# A minibinder against a pentatricopeptide repeat protein

The target is a pentatricopeptide repeat-containing protein from the PACMAD clade, possibly a single domain of it: MLEKGARPNYKTWEILTTGYVQSGQMDKATDAMKKGLSLLKNCHWRPPLELVEAIAKHLEEQGSAKDAYRYTKVLRRLSLTSLPIYKSLLRAYINAAIVPPNILAMIAKDQIIMDEEMDRLIILAGKIDITCSSTPRPSQGMQKARFALSDSL

The starting binder has 74 residues: SETEEEAFLRLATVFASVAEVRERGGSPEDYRRLSESLSPDDREFVDLLLRALRAGKLTFATFQKRFISFMASR

Predicted structure:
């Protein structure tokens, strides 16, 4: 390594991340991306969006909704979010059967235009919430309660 | 011996140094120092790319693509 010219900088981490992605070493790609992102306060580097999205997809596939959420929050602070990133995040929550945080507010603040697939993912995520807040239906022997419920429709 | 992770980091760091040297219009000595920082196994191929880049036979975008493909194929 050259003494001063051999120090890692943002381009080093971009190329390293890209190399790890192309070789299929996604855990190492994730670590390299995090190091590159930590430098953004000190420079105007913007990683290729497809690279950012590949890491988001990897975190979705690892099954950790928490890690996917943390990554997305870092990306939001750096203005590096996109519709595919939010899809990956939402899929991570759906696959884990965990009620996601207020992702719609995040998407709206980022001014991201949703598509039909994202609308469907939001509906699926809403089913997790409904399942968690179950209210048993009355049995047949409670017909008085049924009439009261239908009046309240 | 050098681990795969150390080799990847060395190669990525050399690439970043090439980008810097090229941007400032570096001397033949700068490019020689970059070549000498490579392992003997990597130097043979990377020197071919560097010579082609300096001769104007490759764009920097093509140089980057081929460099990364070499890195990923190790």
């Amino acid at each position: 390594m050259l003494e001063k010219g051999a120090r890692p900088n943002y381009k080093t981490w971009e190329i390293l991340t890209t190399g790890y992605v192309q070789s299929g070493q996604m855990d190492k790609a994730t670590d390299a991306m995090k190091k590159g992102l930590s430098l953004l306060k000190n420079c105007h580097w913007r990683p290729p969006l497809e690279l950012v999205e590949a890491i988001a997809k990897h975190l979705e596939e690892q099954g950790s909704a928490k890690d996917a959420y943390r990554y997305t929050k870092v990306l939001r602070r750096l203005s590096l979010t996109s519709l595919p990133i939010y899809k990956s995040l939402l899929r991570a929550y759906i696959n884990a059967a965990i009620v996601p945080p207020n992702i719609l507010a995040m998407i709206a603040k980022d001014q991201i235009i949703m598509d039909e697939e994202m609308d469907r993912l939001i509906i699926l995520a809403g089913k997790i919430d409904i399942t968690c807040s179950s209210t048993p239906r009355p049995s047949q022997g409670m017909q008085k309660a049924r009439f009261a419920l239908s009046d309240s429709l | 011996s050098e681990t795969e992770e150390e080799a990847f980091l060395r190669l990525a760091t050399v690439f970043a140094s090439v980008a810097e040297v090229r941007e400032r219009g570096g001397s033949p000595e700068d490019y020689r120092r970059l070549s000498e920082s490579l392992s003997p196994d990597d130097r043979e191929f990377v020197d071919l790319l560097l010579r082609a880049l300096r001769a104007g036979k490759l764009t920097f975008a093509t140089f980057q693509k081929r460099f990364i493909s070499f890195m990923a194929s190790r």

The site is a largely helical surface near the target's N-terminus. Binder helix 1 lies along target K11, T12, W13, I15, L16 and Y20, with polar links to Q25 and K28, while helix 3 meets I15, L16, T18 and Q22. All structures and outcomes here are model predictions, plausible but untested by experiment.

Each mutant is made from the running best and compared with it. Edits are carried forward only when the mutant ranks higher.

## Helix 1 and the loop beyond it

The mutant with E4S and S37Q ranks about level with the starting design. In helix 1, binder E4 gives up a hydrogen bond to target Q25, and loop position 37 stops touching target M1. Both contacts appear dispensable.

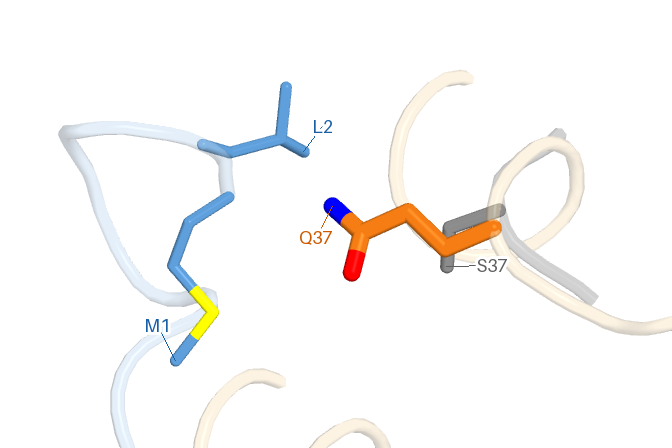
Binder edit S37Q near target M1 and L2, with the old side chain gray, the new one orange and target residues blue. Dashes in these pictures mark polar contacts in a single prediction; some don't hold up in repeat predictions, and the text doesn't count them.

Combining L9Y and F15N in helix 1 is predicted to impair binding greatly. Binder L9 rests on target W13, and F15 on K11 and I15, whereas the mutant cannot be placed reliably. A bulkier residue at 9 or the loss of a nonpolar ring at 15 could be responsible.

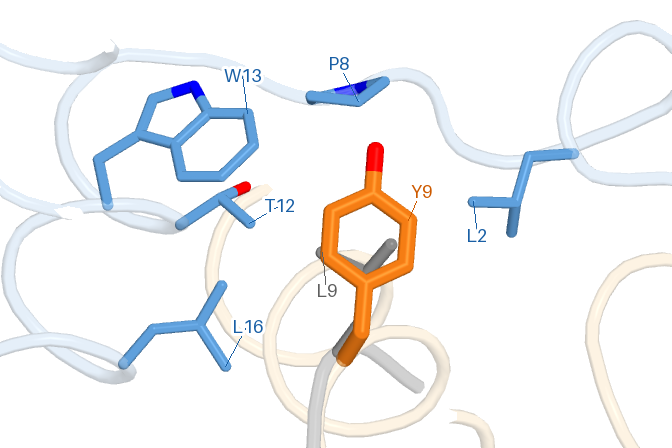
Binder edit L9Y with target L2, P8, T12, W13 and L16.

R33A ranks far lower, and its placement is uncertain. This binder loop arginine has no lasting contact with the target, so the interface offers no explanation.

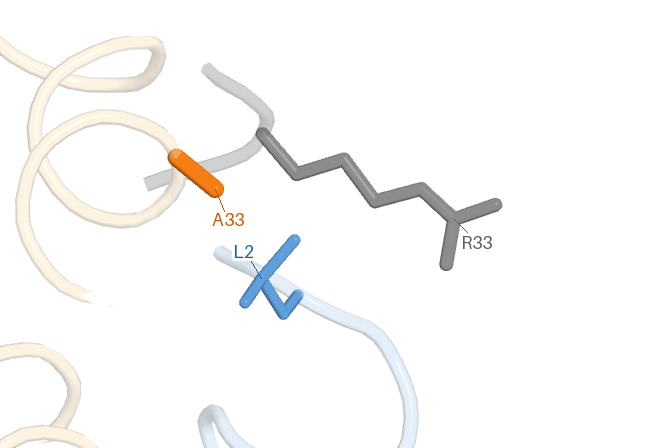
Binder edit R33A, laid onto the earlier design's pose, near target L2.

## Helix 3 and the middle of helix 1

A72L is predicted to improve binding and becomes the running best. In helix 3, the alanine touches target Q22, while the leucine settles against G19. Glycine leaves an open patch on a helix, which a longer nonpolar side chain can plausibly cover.

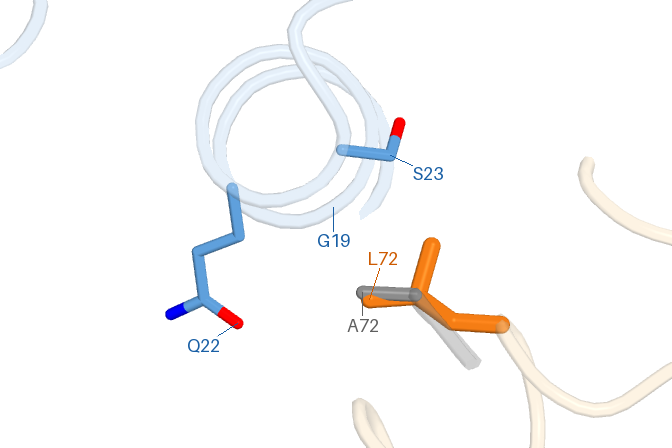
Binder edit A72L with target G19, Q22 and S23.

With A16G, the design ranks far lower. The helix 1 alanine sits against target K11 and T12, and the mutant has no dependable bound arrangement. Glycine removes a methyl group and tends to loosen helices, which may matter in this particular sequence.

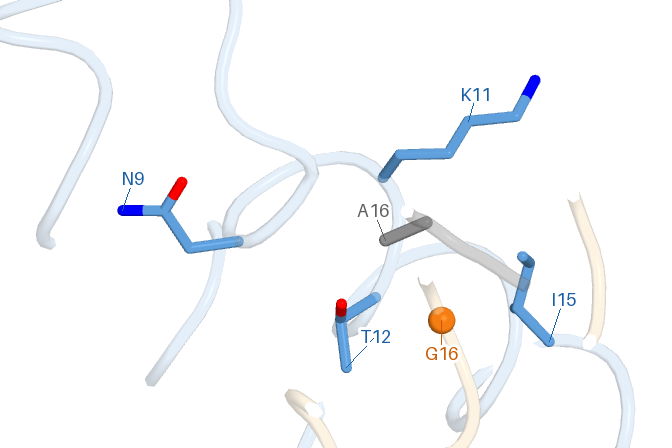
Binder edit A16G with target N9, K11, T12 and I15.

Q64W is predicted to impair binding severely. Binder Q64, in helix 3, leans on target I15, but with tryptophan the model finds no convincing fit. The large, rigid ring may be hard to accommodate beside a residue that other binder side chains already surround.

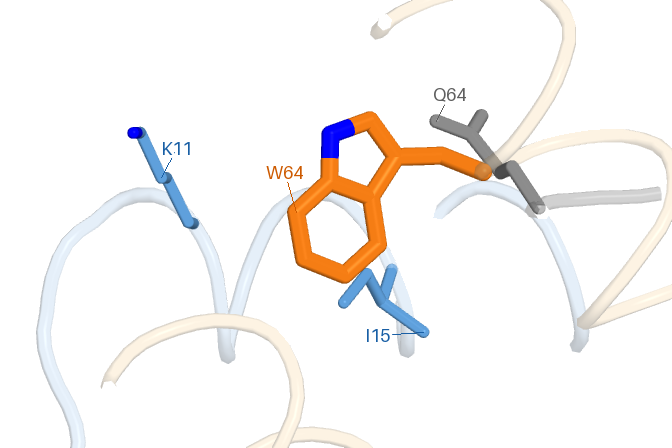
Binder edit Q64W with target K11 and I15.

## Helix 1 from target K28 to N9

Together, E5D and F8Y rank higher, and both join the running best. Binder D5 keeps the glutamate's salt bridge to target K28, lies against that lysine and adds a hydrogen bond to Y20. Binder Y8 covers target L16 and Y20 as the phenylalanine does. The shorter acid seems well placed to serve both polar partners, although this pair does not separate the edits' effects.

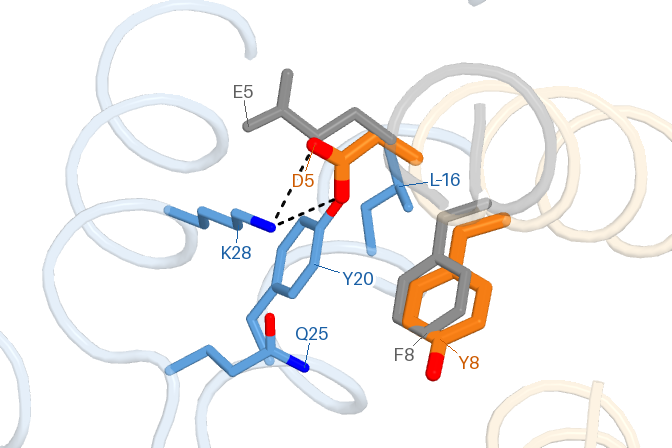
Binder edits F8Y and E5D with target L16, Y20, Q25 and K28.

The mutant carrying D5E and A16R ranks far lower and lacks a trustworthy pose. It alters the acid that links target Y20 and K28, and puts a long, positive side chain where alanine meets target K11 and T12. Crowding or repulsion by K11 is conceivable, but either edit could account for the result.

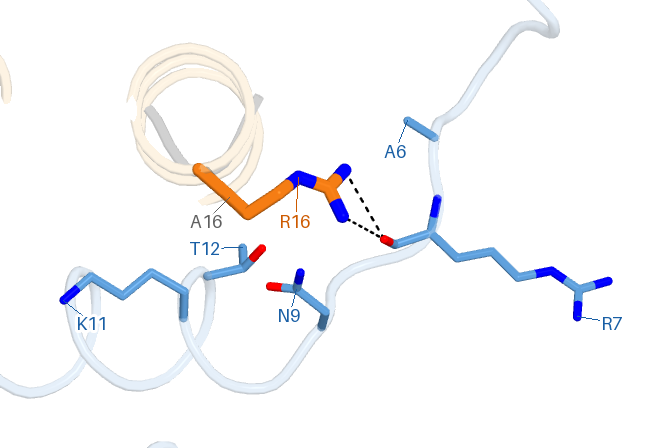
Binder edit A16R with target A6, R7, N9, K11 and T12.

A16G paired with R54A is predicted to improve binding, and both edits are kept. Binder G16 trades alanine's packing on target K11 and T12 for a backbone hydrogen bond to N9. Binder A12 gains a backbone hydrogen bond to target T12, and E23 now bonds to and rests on target H44, beside its contact with W45. Binder A12 and Q64 both let go of target I15.

Glycine may let helix 1 lie closer to the target. Yet A16G ranks far lower when E5D, F8Y and R54A are absent, so its effect seems to depend on context. Position 54, in helix 2, has no steady target contact with either side chain, and its role is unexplained.

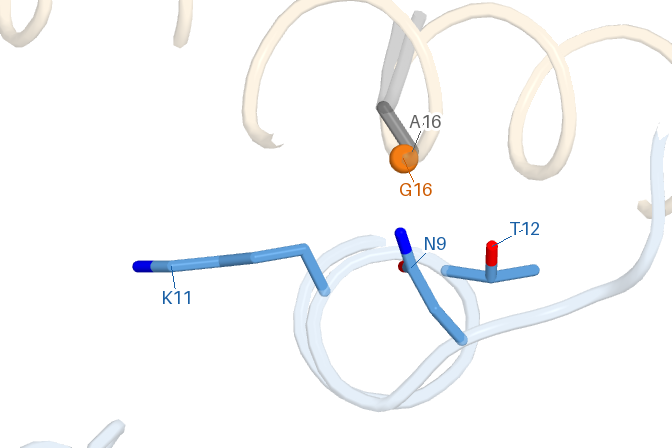
Binder edit A16G with target N9, K11 and T12.

D5E on its own ranks far lower. Aspartate engages target Y20 and K28, while the glutamate version cannot be docked with confidence. The charge is the same, which points to side-chain length. Glutamate does reach K28 in the starting design, so the preference may belong to the present arrangement of helix 1.

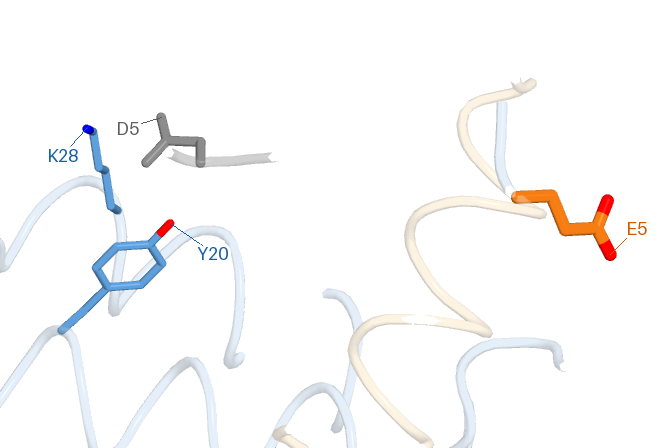
Binder edit D5E, laid onto the earlier design's pose, with target Y20 and K28.

## The face of helix 1 and the target's H44 loop

A12V is predicted to impair binding sharply. Valine still touches target T12 and L16, but the backbone hydrogen bond to T12 disappears, the binder shifts, and its E23 leaves target H44 and W45. The branched side chain probably props the helix away from the surface.

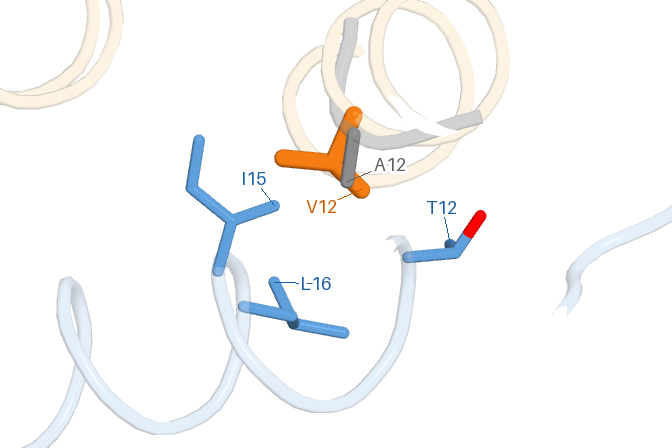
Binder edit A12V with target T12, I15 and L16.

F15Y ranks lower. Either ring lies on target K11 and I15, but binder E23 exchanges its contacts with H44 and W45 for a hydrogen bond to target Y10. The added hydroxyl may nudge the helix enough to change its partners farther along.

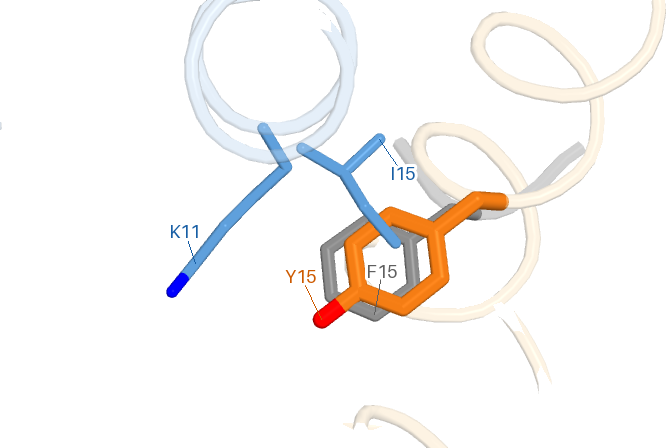
Binder edit F15Y with target K11 and I15.

Making R10A and A19I together leaves the design ranked far lower. Binder position 10 has no steady target contact before or after, and I19 touches target K11 as alanine does. Again, binder E23 parts from target H44 and W45. Bulk at 19 is a plausible cause, though an effect of R10A cannot be excluded.

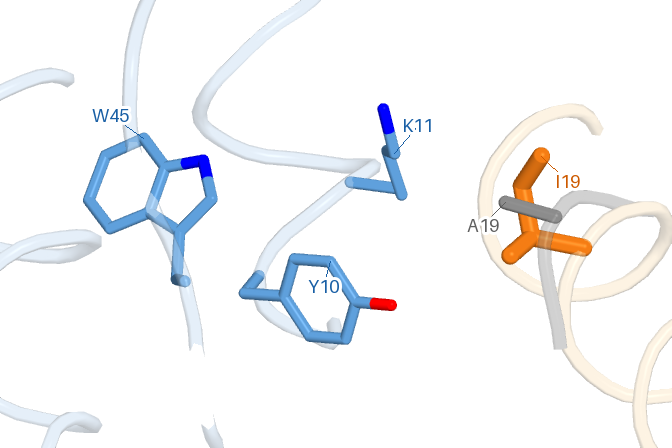
Binder edit A19I with target Y10, K11 and W45.

G16A with S17R is predicted to impair binding. Binder A16 returns to target K11 and T12, and Q64 to I15, but the backbone hydrogen bonds to N9 and T12 go, as does E23's hold on H44. Binder S17 only grazes target A6 and N9, and arginine finds no lasting partner. This largely reverses the changes seen with glycine, suggesting that position 16 sets how the helix sits, although S17R may contribute.

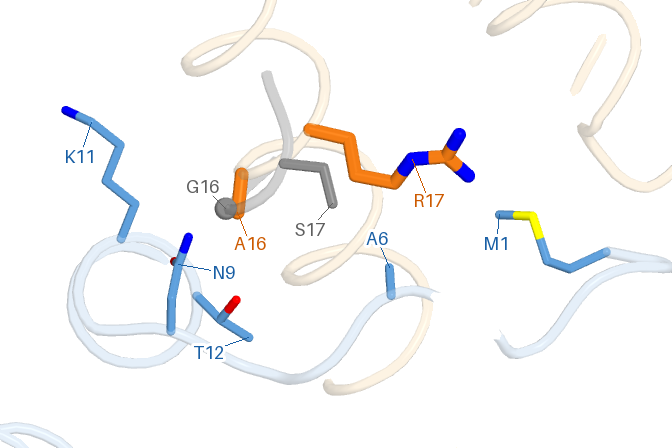
Binder edits G16A and S17R with target M1, A6, N9, K11 and T12.

The combination of D5E and L9G ranks far lower, with no reliable pose. It lengthens the acid at target Y20 and K28 and removes the leucine covering W13. Since D5E alone has a similar outcome, the cost of L9G is unknown.

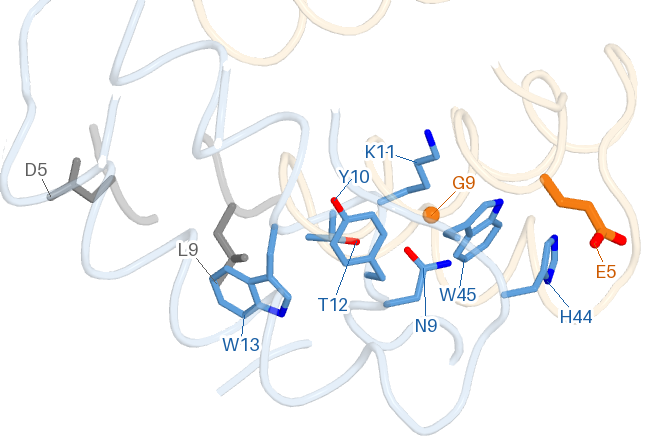
Binder edits L9G and D5E, laid onto the earlier design's pose, with target N9, Y10, K11, T12, W13, H44 and W45.

R10Y plus E23A is predicted to impair binding markedly. Tyrosine at binder position 10 stays clear of the target, while A23 loses glutamate's hydrogen bonds and packing with target H44 and W45. The binder shifts: its A12 regains target I15 but loses the bond to T12, D5 no longer lies against K28, and F15 leaves K11. Losing an anchor at E23 would fit these changes, though that edit is not isolated.

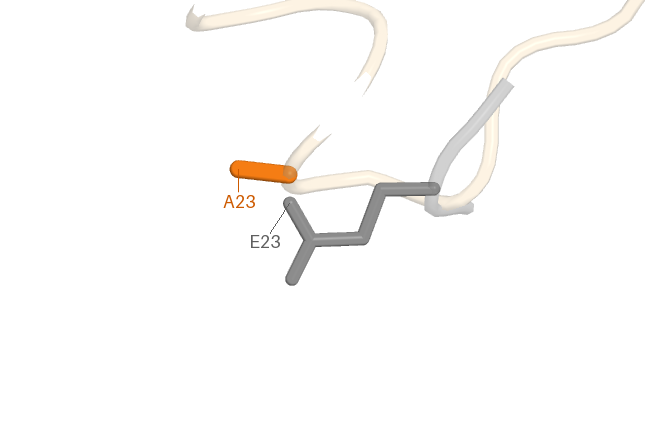
Binder edit E23A, with the old binder laid onto the new pose and no target residue close enough to draw.

## The whole interface

The overall best design carries E5D, F8Y, A16G, R54A and A72L. It ranks far higher than the start, and its interface is modelled with confidence.

Its sequence is: SETEDEAYLRLATVFGSVAEVRERGGSPEDYRRLSESLSPDDREFVDLLLRALAAGKLTFATFQKRFISFMLSR

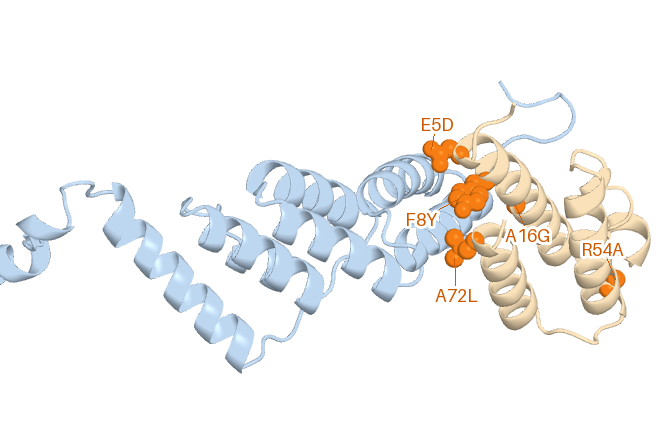
The final complex, with the target pale blue, the binder pale orange and side chains that differ from the start as orange spheres.

The predictions favor a closely seated helix 1 with a polar anchor toward each end: binder D5 at target Y20 and K28, and E23 at target H44 and W45. Between them, they favor small residues at binder positions 12, 16 and 19. A12 and G16 allow backbone hydrogen bonds to target T12 and N9, though glycine is favored only in the later sequence.

Larger side chains cover the surrounding surface, with binder Y8 on target Y20, L9 on W13, and F15 on K11 and I15. From helix 3, F67, I68 and M71 gather around target I15, and L72 supplies the nonpolar reach to G19.

In this setting, the predictions disfavor a longer acid at binder position 5, valine at 12, tyrosine at 15, tryptophan at 64 and alanine in place of R33. Evidence from paired edits also cautions against bulk at 16 or 19 and against removing the side chain of E23.